The target is a DUF4202 domain-containing protein from Actinomycetota.

Target sequence: MDEVSDSGGVAESRAAIDAANAADPRSHDSEPLALAQGRRAEEWVVRLDPEASDALRLAARAHHLRRWALPRSDYPEGRTGYLRWRRAQRERHARDLAAILDEARVDGSVASRATQIVTKRGLGSDPEVQTFEDAVSLTFLETELRPVLDRLDDDTKAADIVAKTLAKMSAAGREQAAQVAATLGERSRRVFAEAEEAFAREGGNTG

Starting minibinder sequence: DPYGSYSREEEQAYNEIEDLVAAYYERRGIEISAEEMHEIQKAYFEMFEEYAKKGRVKEFFRKLRKKLR

In silico complex, binder last:
Amino acid sequence: MDEVSDSGGVAESRAAIDAANAADPRSHDSEPLALAQGRRAEEWVVRLDPEASDALRLAARAHHLRRWALPRSDYPEGRTGYLRWRRAQRERHARDLAAILDEARVDGSVASRATQIVTKRGLGSDPEVQTFEDAVSLTFLETELRPVLDRLDDDTKAADIVAKTLAKMSAAGREQAAQVAATLGERSRRVFAEAEEAFAREGGNTG
Amino acid sequence: DPYGSYSREEEQAYNEIEDLVAAYYERRGIEISAEEMHEIQKAYFEMFEEYAKKGRVKEFFRKLRKKLR
């Protein structure tokens, strides 16, 4: 297979992901939210692993692909309803990503790997899935932490959310998270510090 | 969306439970509704949480795989 053909398919796929995410009616700094999040997550992947595969980069860029199209309200209330919605979101992201990659004629092994990563199949033992989770979590801190603080108006609840985010990250990812939080202002730093304490109380050495 | 009220372990457990239950009914050719699947999932997930509080997650899944075989 011609390497130029593979490069063209990856570039075409990235453009298609961006085009789909550009339709997000939600915003971050005057950009569609999912678009900003996809770009930033891929940037984090590359910073965390300069030799990141095309599959991992594409999965990161697509991690919120058309997320607004599957409303939480279609799912039962409560924790298990929330987890069901989260699984449905990841499966939808995987399905939509697979369709984009197939249309661009991306190599089948790359496409299969990207859809595995975006659904987080690897049960926490796969280093690429861990890099993906780190990147998505760092992107969350950069793009959604302040809106969460504003919406909840309850720093203790916000700290619990951040603590659960930290629990999904590697140690290297958590080190970067502290640096990101430091850039977001005094309230974010206080909430992050409380989250680190809560993370430690709930077995924070497992990750 | 990573800011929900769940841990990595909870999400992984939920997904594994769903896979095991779905495979069980698929092997037997039994269709169940999304609502029936949710209630089954909820029941097993509540059991998982009880086992997890006691550090017995491996035992929970060993028993679940045996029951759903």
């Amino acid at each position: 297979m011609d390497e130029v053909s593979d490069s063209g398919g990856v570039a075409e796929s990235r453009a298609a992901i961006d085009a789909a995410n550009a339709a997000d009616p939600r915003s971050h700094d005057s950009e569609p939210l999912a678009l900003a999040q996809g770009r930033r997550a891929e940037e984090w992947v590359v910073r965390l692993d300069p030799e990141a595969s095309d599959a991992l980069r594409l999965a990161a860029r697509a991690h919120h692909l058309r997320r607004w199209a599957l409303p939480r309200s279609d799912y039962p209330e409560g924790r298990t309803g929330y987890l069901r919605w989260r699984r449905a979101q990841r499966e939808r992201h995987a399905r939509d990503l697979a369709a984009i990659l197939d249309e661009a004629r991306v190599d089948g092994s790359v496409a299969s790997r990207a859809t595995q990563i975006v659904t987080k199949r690897g049960l926490g033992s796969d280093p690429e899935v861990q890099t993906f989770e780190d990147a998505v979590s760092l992107t969350f801190l950069e793009t959604e932490l302040r809106p969460v603080l504003d919406r909840l108006d309850d720093d203790t609840k916000a700290a619990d959310i951040v603590a659960k985010t930290l629990a999904k990250m590697s140690a290297a990812g958590r080190e970067q998270a502290a640096q990101v939080a430091a850039t977001l202002g005094e309230r974010s730093r206080r909430v992050f510090a409380e989250a680190e304490e809560a993370f430690a109380r709930e077995g924070g050495n497992t990750g | 969306d990573p800011y929900g009220s769940y841990s990595r372990e909870e999400e992984q457990a939920y997904n594994e439970i769903e896979d095991l239950v779905a495979a069980y009914y698929e092997r037997r050719g039994i269709e169940i509704s999304a609502e029936e699947m949710h209630e089954i999932q909820k029941a097993y997930f509540e059991m998982f949480e009880e086992y997890a509080k006691k550090g017995r997650v491996k035992e929970f899944f060993r028993k679940l795989r045996k029951k759903l075989r």

Nothing here is measured experimentally; both the structures and the binding effects are computational predictions.

Is the E18D/D19Y candidate worse at binding the target than the starting design, our first baseline?

Result: Yes, it is predicted to be worse. In the binder's first helix, Glu18 forms a salt bridge with target Arg87, and Asp19 with target Arg87 and Arg121. Shortening one acid and replacing the other may undo this pairing, but the candidate cannot be placed reliably on the target, so its contacts are unknown.

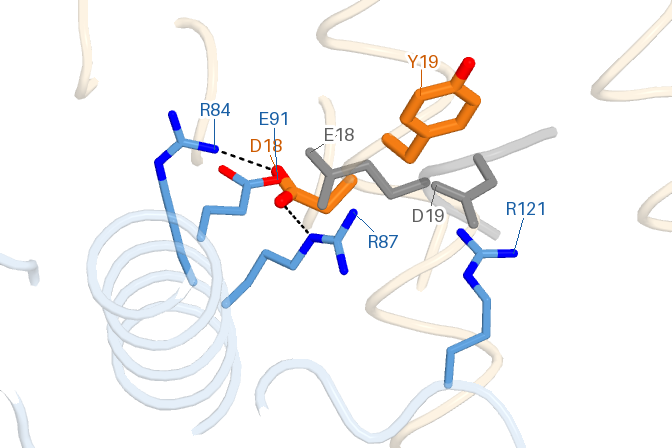
E18D/D19Y near target Arg87 and Arg121, with old side chains in gray, new ones in orange and target residues in blue. Each close-up shows one of several predicted models, with close polar atoms joined by dashes; the text counts only contacts that most of the models share.

Should we prioritize E18F/Q41E when choosing which binders to make?

Result: Yes, predicted binding rises, and this becomes the baseline. Binder Phe18 gives up the salt bridge but lies against target Leu83, Arg84 and Arg87; arginine's long side chain can accommodate a ring as well as attract an acid. In the binder's second helix, Glu41 pairs with target Arg84, whereas Gln41 has no lasting partner. Either mutation could account for the gain.

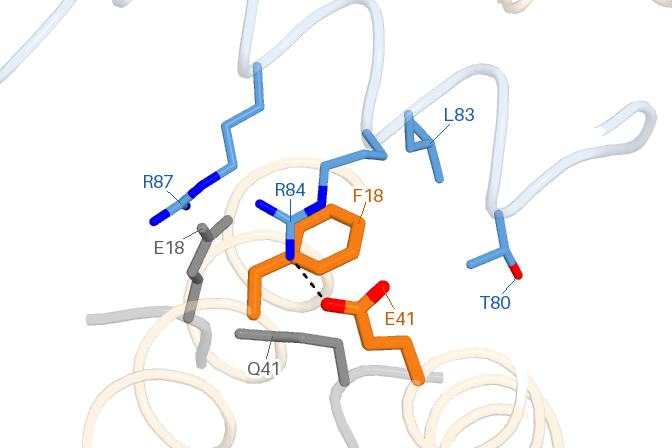
E18F/Q41E with target Thr80, Leu83, Arg84 and Arg87.

What is G4Y likely to do to binding?

Result: It is predicted to enhance it. Gly4, in the binder's opening loop, offers only a backbone hydrogen bond to target Tyr82. Tyrosine rests against target Gly78, Arg79 and Tyr82 and hydrogen-bonds to the Arg79 backbone, while binder Ser5 gains a hydrogen bond to target Asp160. The ring probably covers surface that glycine leaves bare. We carry it forward.

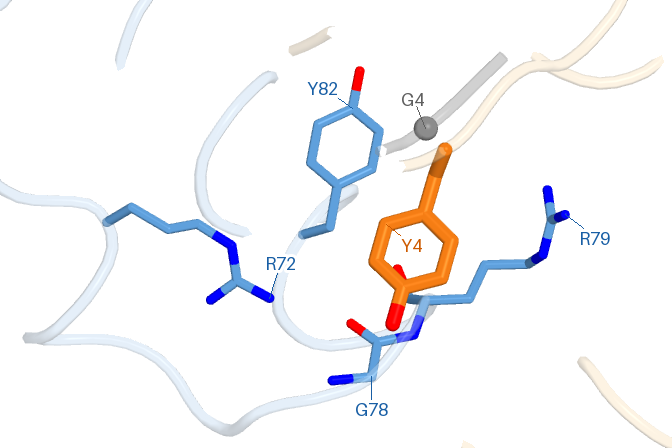
G4Y beside target Gly78, Arg79 and Tyr82.

How would you characterise the effect of H38Y on binding?

Result: Unfavourable: modelled binding suffers, so His38 stays in the binder's second helix. Tyrosine keeps histidine's contacts with target Pro76 and Thr80 and adds Arg84, while binder Asn15 loses its hydrogen bond to target Arg87. The larger ring may fit less comfortably, though the contacts do not clearly explain the decline.

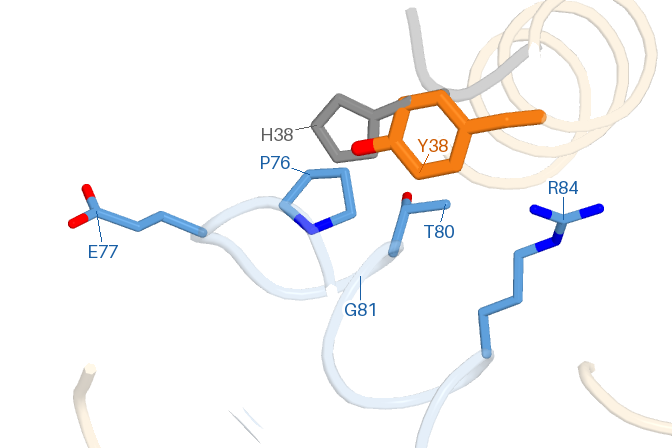
H38Y among target Pro76, Thr80, Gly81 and Arg84.

True or false: with E11K/F18V, the binder no longer binds as well as the baseline?

Result: True, it is predicted to bind far less well, and no dependable bound structure emerges. In the baseline's first helix, Glu11 pairs with target Arg86 and Arg90, and Phe18 covers target Leu83, Arg84 and Arg87. Lysine could be repelled by the arginines, and valine offers less surface than phenylalanine, but we cannot separate these effects.

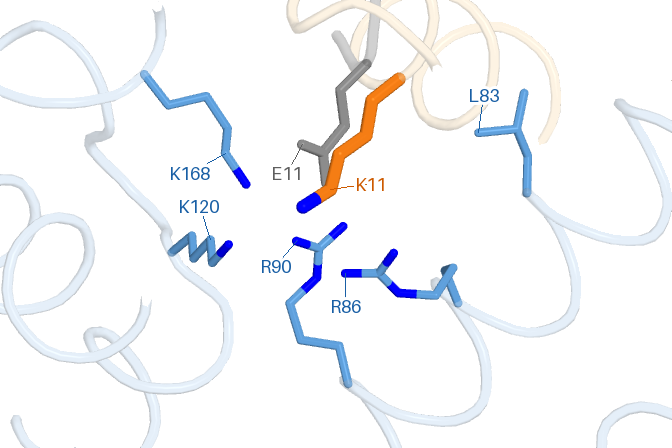
E11K with target Leu83, Arg86 and Arg90.

Is the E11G candidate a worse binder than the baseline?

Result: No, it is about equivalent in the prediction, and the baseline stands. Glycine forfeits the salt bridges to target Arg86 and Arg90, and binder Tyr6 loses its packing against target Tyr82. Those bridges apparently add little overall, perhaps because pairing charges means stripping away the water around them.

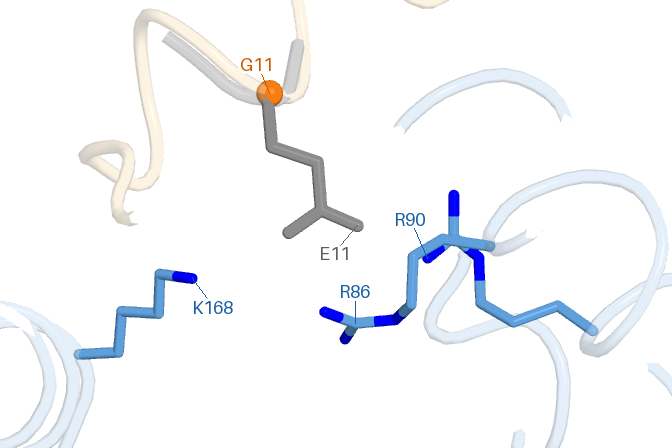
E11G near target Arg86, Arg90 and Lys168.

Does E11Y/E41I deserve priority among the binders we might make?

Result: Not particularly; predicted binding is essentially unchanged, and we adopt neither mutation. Binder Tyr11 leans on target Arg90 in place of the old salt bridges, and Ile41 loses the link to target Arg84. Elsewhere, binder Tyr14 gains packing as Phe18 sheds some, and binder Glu10 replaces Glu49 as the partner of target Arg79. These shifts may roughly cancel.

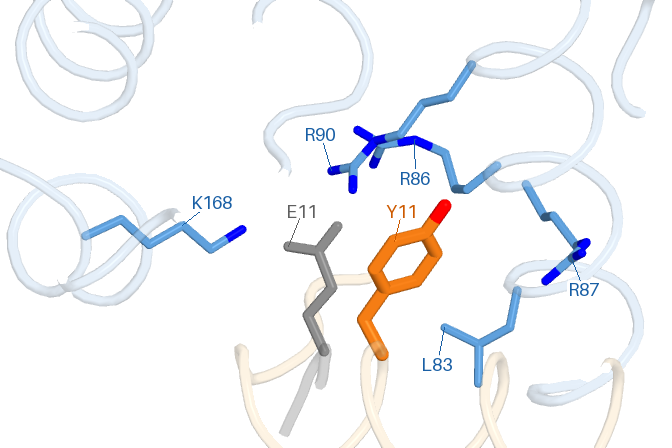
E11Y alongside target Arg86, Arg87 and Arg90.

What should we expect Y4H/S5T to do to binding?

Result: The prediction is that they diminish it. Binder His4 still touches target Tyr82 and gains a hydrogen bond to Lys164, but lacks tyrosine's hold on target Gly78 and Arg79. Binder Thr5 settles against target Lys164, abandoning serine's hydrogen bond to Asp160 and contact with Ile161. Either change could loosen the loop, and neither is kept.

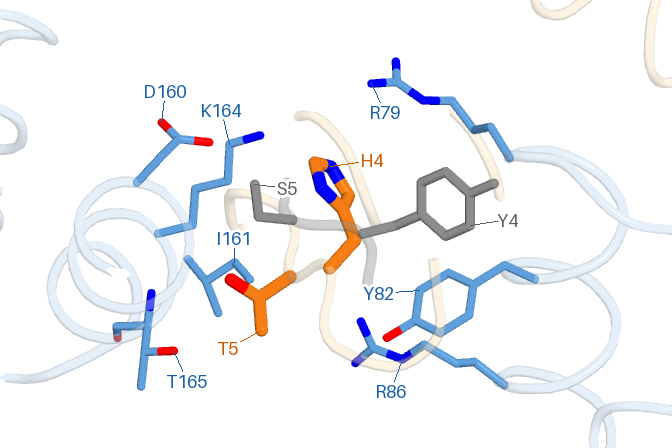
Y4H/S5T with target Arg79, Tyr82, Asp160, Ile161 and Lys164.

How would you describe the effect of R8L/D19H?

Result: Very unfavourable: computed binding suffers greatly. Early in the binder's first helix, Leu8 preserves arginine's contact with target Leu123 but cannot reproduce its hydrogen bond to the backbone of target Lys168. Binder His19 only grazes target Arg87, where aspartate forms a salt bridge, and binder Asn15 loses its hydrogen bond to that same arginine. The missing polar contacts are a plausible cause.

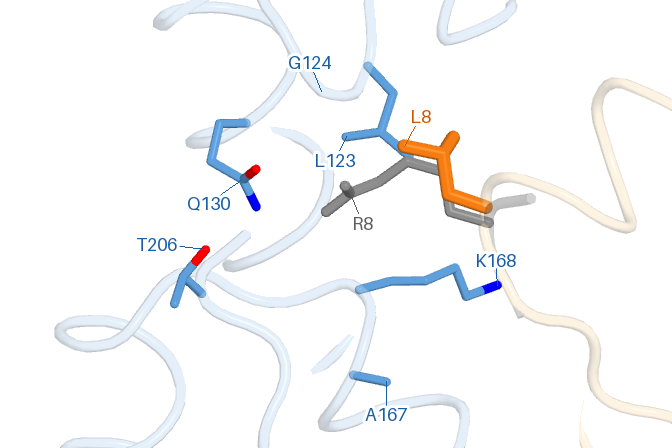
R8L near target Leu123, Gln130 and Lys168.

True or false: R8Y/E10K leaves the binder weaker than the baseline?

Result: True, it is predicted to be far weaker. Binder Tyr8 lies against target Lys120 and Leu123 but, like leucine, misses the Lys168 backbone. Nearby in the helix, binder Glu10 pairs with target Lys164, whereas Lys10 finds no stable partner. The lost hydrogen bond and the charge reversal beside a basic surface may both contribute.

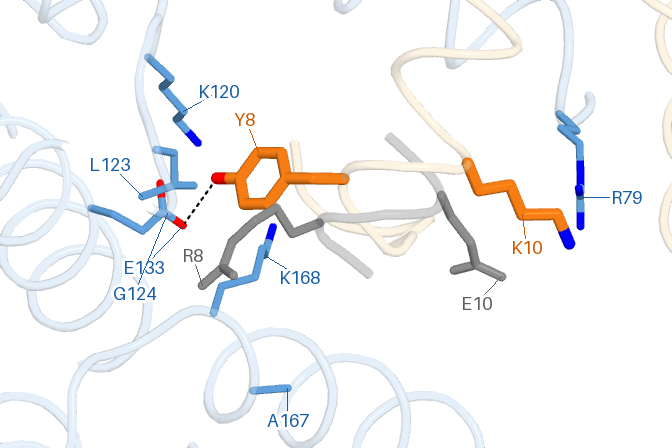
R8Y/E10K with target Arg79, Lys120, Leu123 and Lys168.

Is E10R/E49N worse at binding than the baseline?

Result: Yes, far worse in the prediction. The baseline pairs its Glu10 with target Lys164, and its second-helix Glu49 with target Arg79. The mutations reverse one charge and erase the other, which probably weakens attraction to this basic region. The candidate's placement is too uncertain for us to read new contacts.

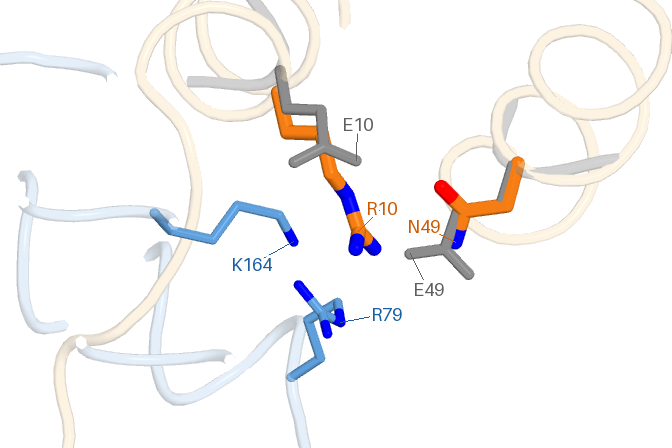
E10R/E49N laid onto the earlier design's pose, with target Arg79 and Lys164.

Should M37E/K66E move up our list of binders to make?

Result: Yes, expected binding rises, and both mutations join the baseline. Met37, in the binder's second helix, has no regular partner, but Glu37 forms a salt bridge with target Arg84. Binder Ser5, Tyr6 and Glu10 also gain polar contacts. Position 66, in the binder's third helix, makes no lasting contact before or after. The new bridge is a tempting explanation, though a more negative binder overall may help too.

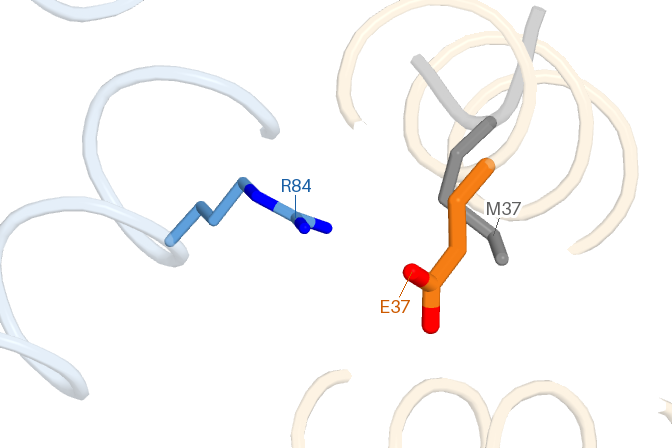
M37E beside target Arg84.

What is the likely effect of N15E/L64F?

Result: Predicted binding diminishes. In the binder's first helix, Glu15 replaces asparagine's hydrogen bond to target Arg87 with salt bridges to Arg87 and Arg90. However, binder Tyr4 and Ser5 lose hydrogen bonds as the loop's contacts rearrange. Third-helix position 64 stays off the interface, though phenylalanine could alter the binder's own packing. Extra salt bridges evidently guarantee nothing, and the baseline holds.

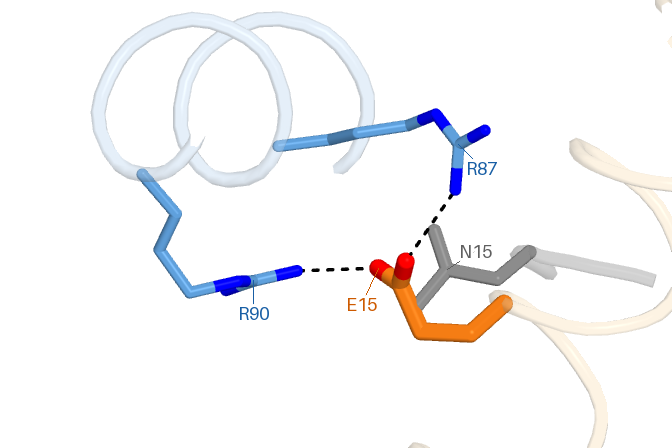
N15E with target Arg87 and Arg90.

How would you characterise the effect of Y4W/E49R?

Result: Strongly unfavourable: modelled binding drops sharply. Binder Trp4 still covers target Gly78, Arg79 and Tyr82, but loses the hydrogen bond that tyrosine now makes to the Gly78 backbone. Binder Arg49 puts a positive charge next to target Arg79, where glutamate forms a salt bridge. Repulsion is a reasonable suspect, although tryptophan may share the blame.

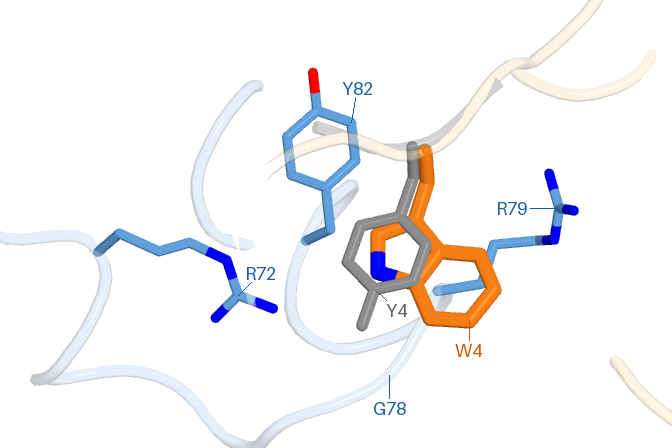
Y4W near target Gly78, Arg79 and Tyr82.

True or false: with D1E/A34S, binding falls short of the baseline?

Result: False; it is predicted to bind better, and we keep both mutations. At the tip of the binder's loop, Glu1 retains aspartate's salt bridge with target Lys157 and adds a backbone hydrogen bond to target Glu77. Its extra length may let the chain satisfy both partners. Second-helix position 34 only brushes target Arg84 as either alanine or serine, but its contribution cannot be excluded.

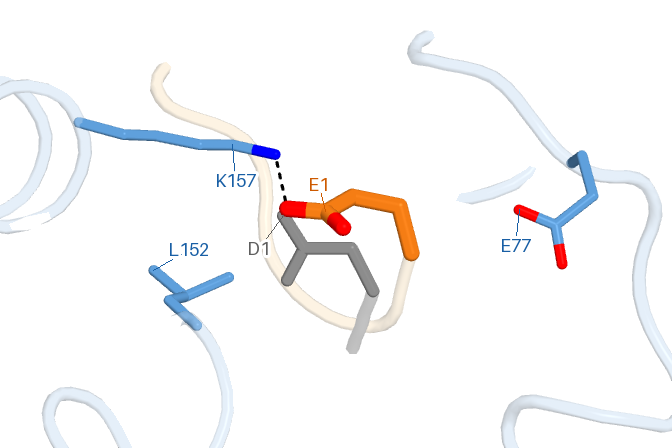
D1E with target Glu77, Leu152 and Lys157.

Is the D19E/K42E candidate worse than this baseline?

Result: Yes, it is predicted to be much worse. Binder Glu19 has the same charge as aspartate, yet loses the salt bridge to target Arg87 and merely skims Arg121. In the binder's second helix, Glu42 largely gives up lysine's contact with target Thr80, and His38 loses its hold on target Thr80 and Gly81. Local fit seems to matter more here than added negative charge.

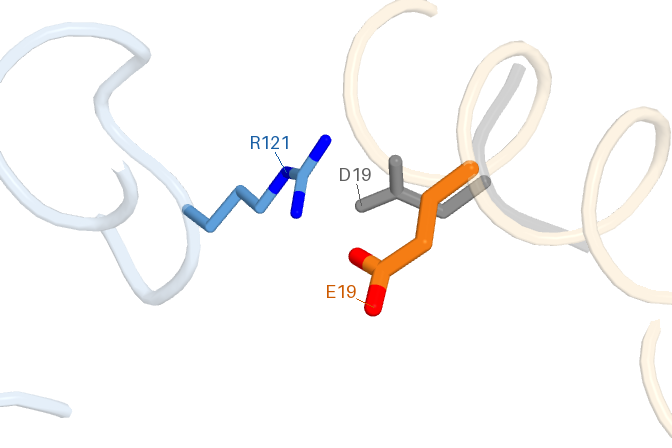
D19E near target Arg121, with the old binder laid onto the new pose.

Would you prioritize making S7Q/E49Y?

Result: No, deprioritize it; computed binding falls steeply. In the binder's loop, Gln7 meets target Lys164 more fully than serine does, but Tyr49 hardly reaches target Arg79. That arginine loses its salt bridges with both Glu49 and Glu10 of the binder. Leaving it unpaired may be costly, as may the contacts lost by binder Tyr3 and Tyr6.

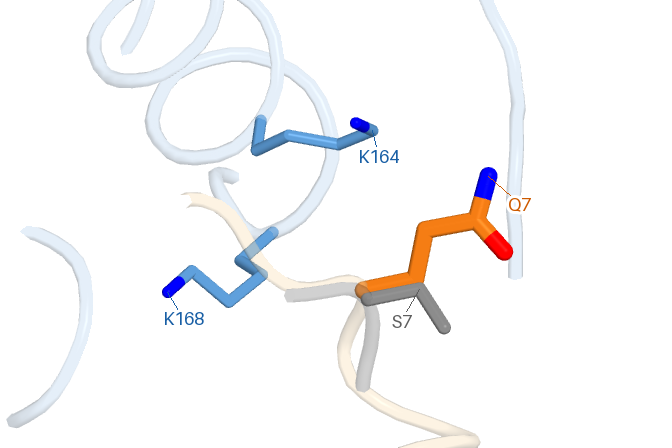
S7Q beside target Lys164 and Lys168.

What is E10Y/E11W likely to do to binding?

Result: It is predicted to diminish it greatly. Binder Tyr10 loses the salt bridge to target Arg79, while Trp11 trades its charge pairing for broad contact with target Leu83, Arg86, Arg87 and Arg90. Binder Tyr3 and Tyr6 lose contacts as well. Since position 11 tolerates glycine and tyrosine, the loss of Glu10 or the bulk of tryptophan is a likelier cause than the loss of Glu11.

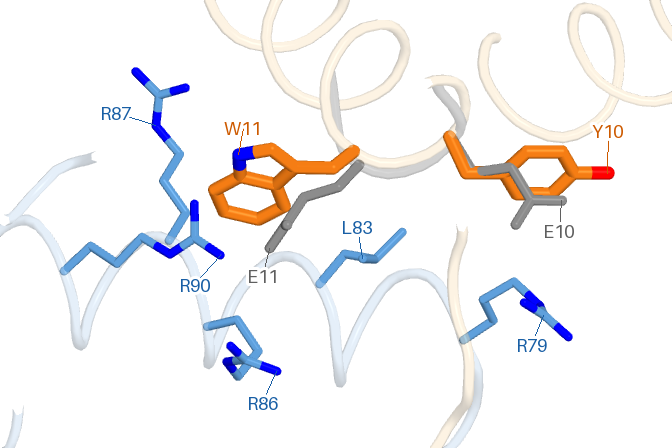
E10Y/E11W with target Arg79, Leu83, Arg86, Arg87 and Arg90.

The best design overall carries D1E/G4Y/E18F/A34S/M37E/Q41E/K66E. It is predicted to bind far better than the start, with a confidently modelled interface.

Final sequence: EPYYSYSREEEQAYNEIFDLVAAYYERRGIEISSEEEHEIEKAYFEMFEEYAKKGRVKEFFRKLREKLR

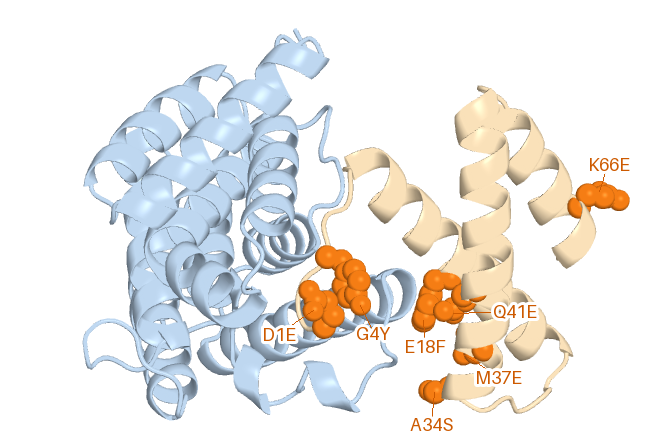
The whole final complex, with the target in pale blue, the binder in pale orange and side chains that differ from the start as orange spheres.

So what does this target want from a binder? The predictions favor well-placed aromatic rings and acids on its arginine-rich face. The clearest single gain is binder Tyr4, against target Gly78, Arg79 and Tyr82. Binder Tyr6, Tyr14, Phe18 and Phe45 cover the area around target Leu83, and histidine is preferred to tyrosine at binder position 38.

Among polar contacts, the favored design sets its Glu10 and Glu49 against target Arg79, Asp19 against target Arg87, Glu37 and Glu41 against target Arg84, and Glu1 against target Lys157. Its Ser5 and Arg8 hydrogen-bond to target Asp160 and the Lys168 backbone, respectively. Most of this evidence comes from paired mutations, so individual contributions remain uncertain, and binder Glu11 and Glu41 appear replaceable.

The predictions disfavor candidates that put positive charge at binder positions 10, 11 or 49, or that replace Arg8, Glu10, Asp19 or Glu49. They also caution against adding acid or bulk indiscriminately: a new contact may not repay the ones it disturbs.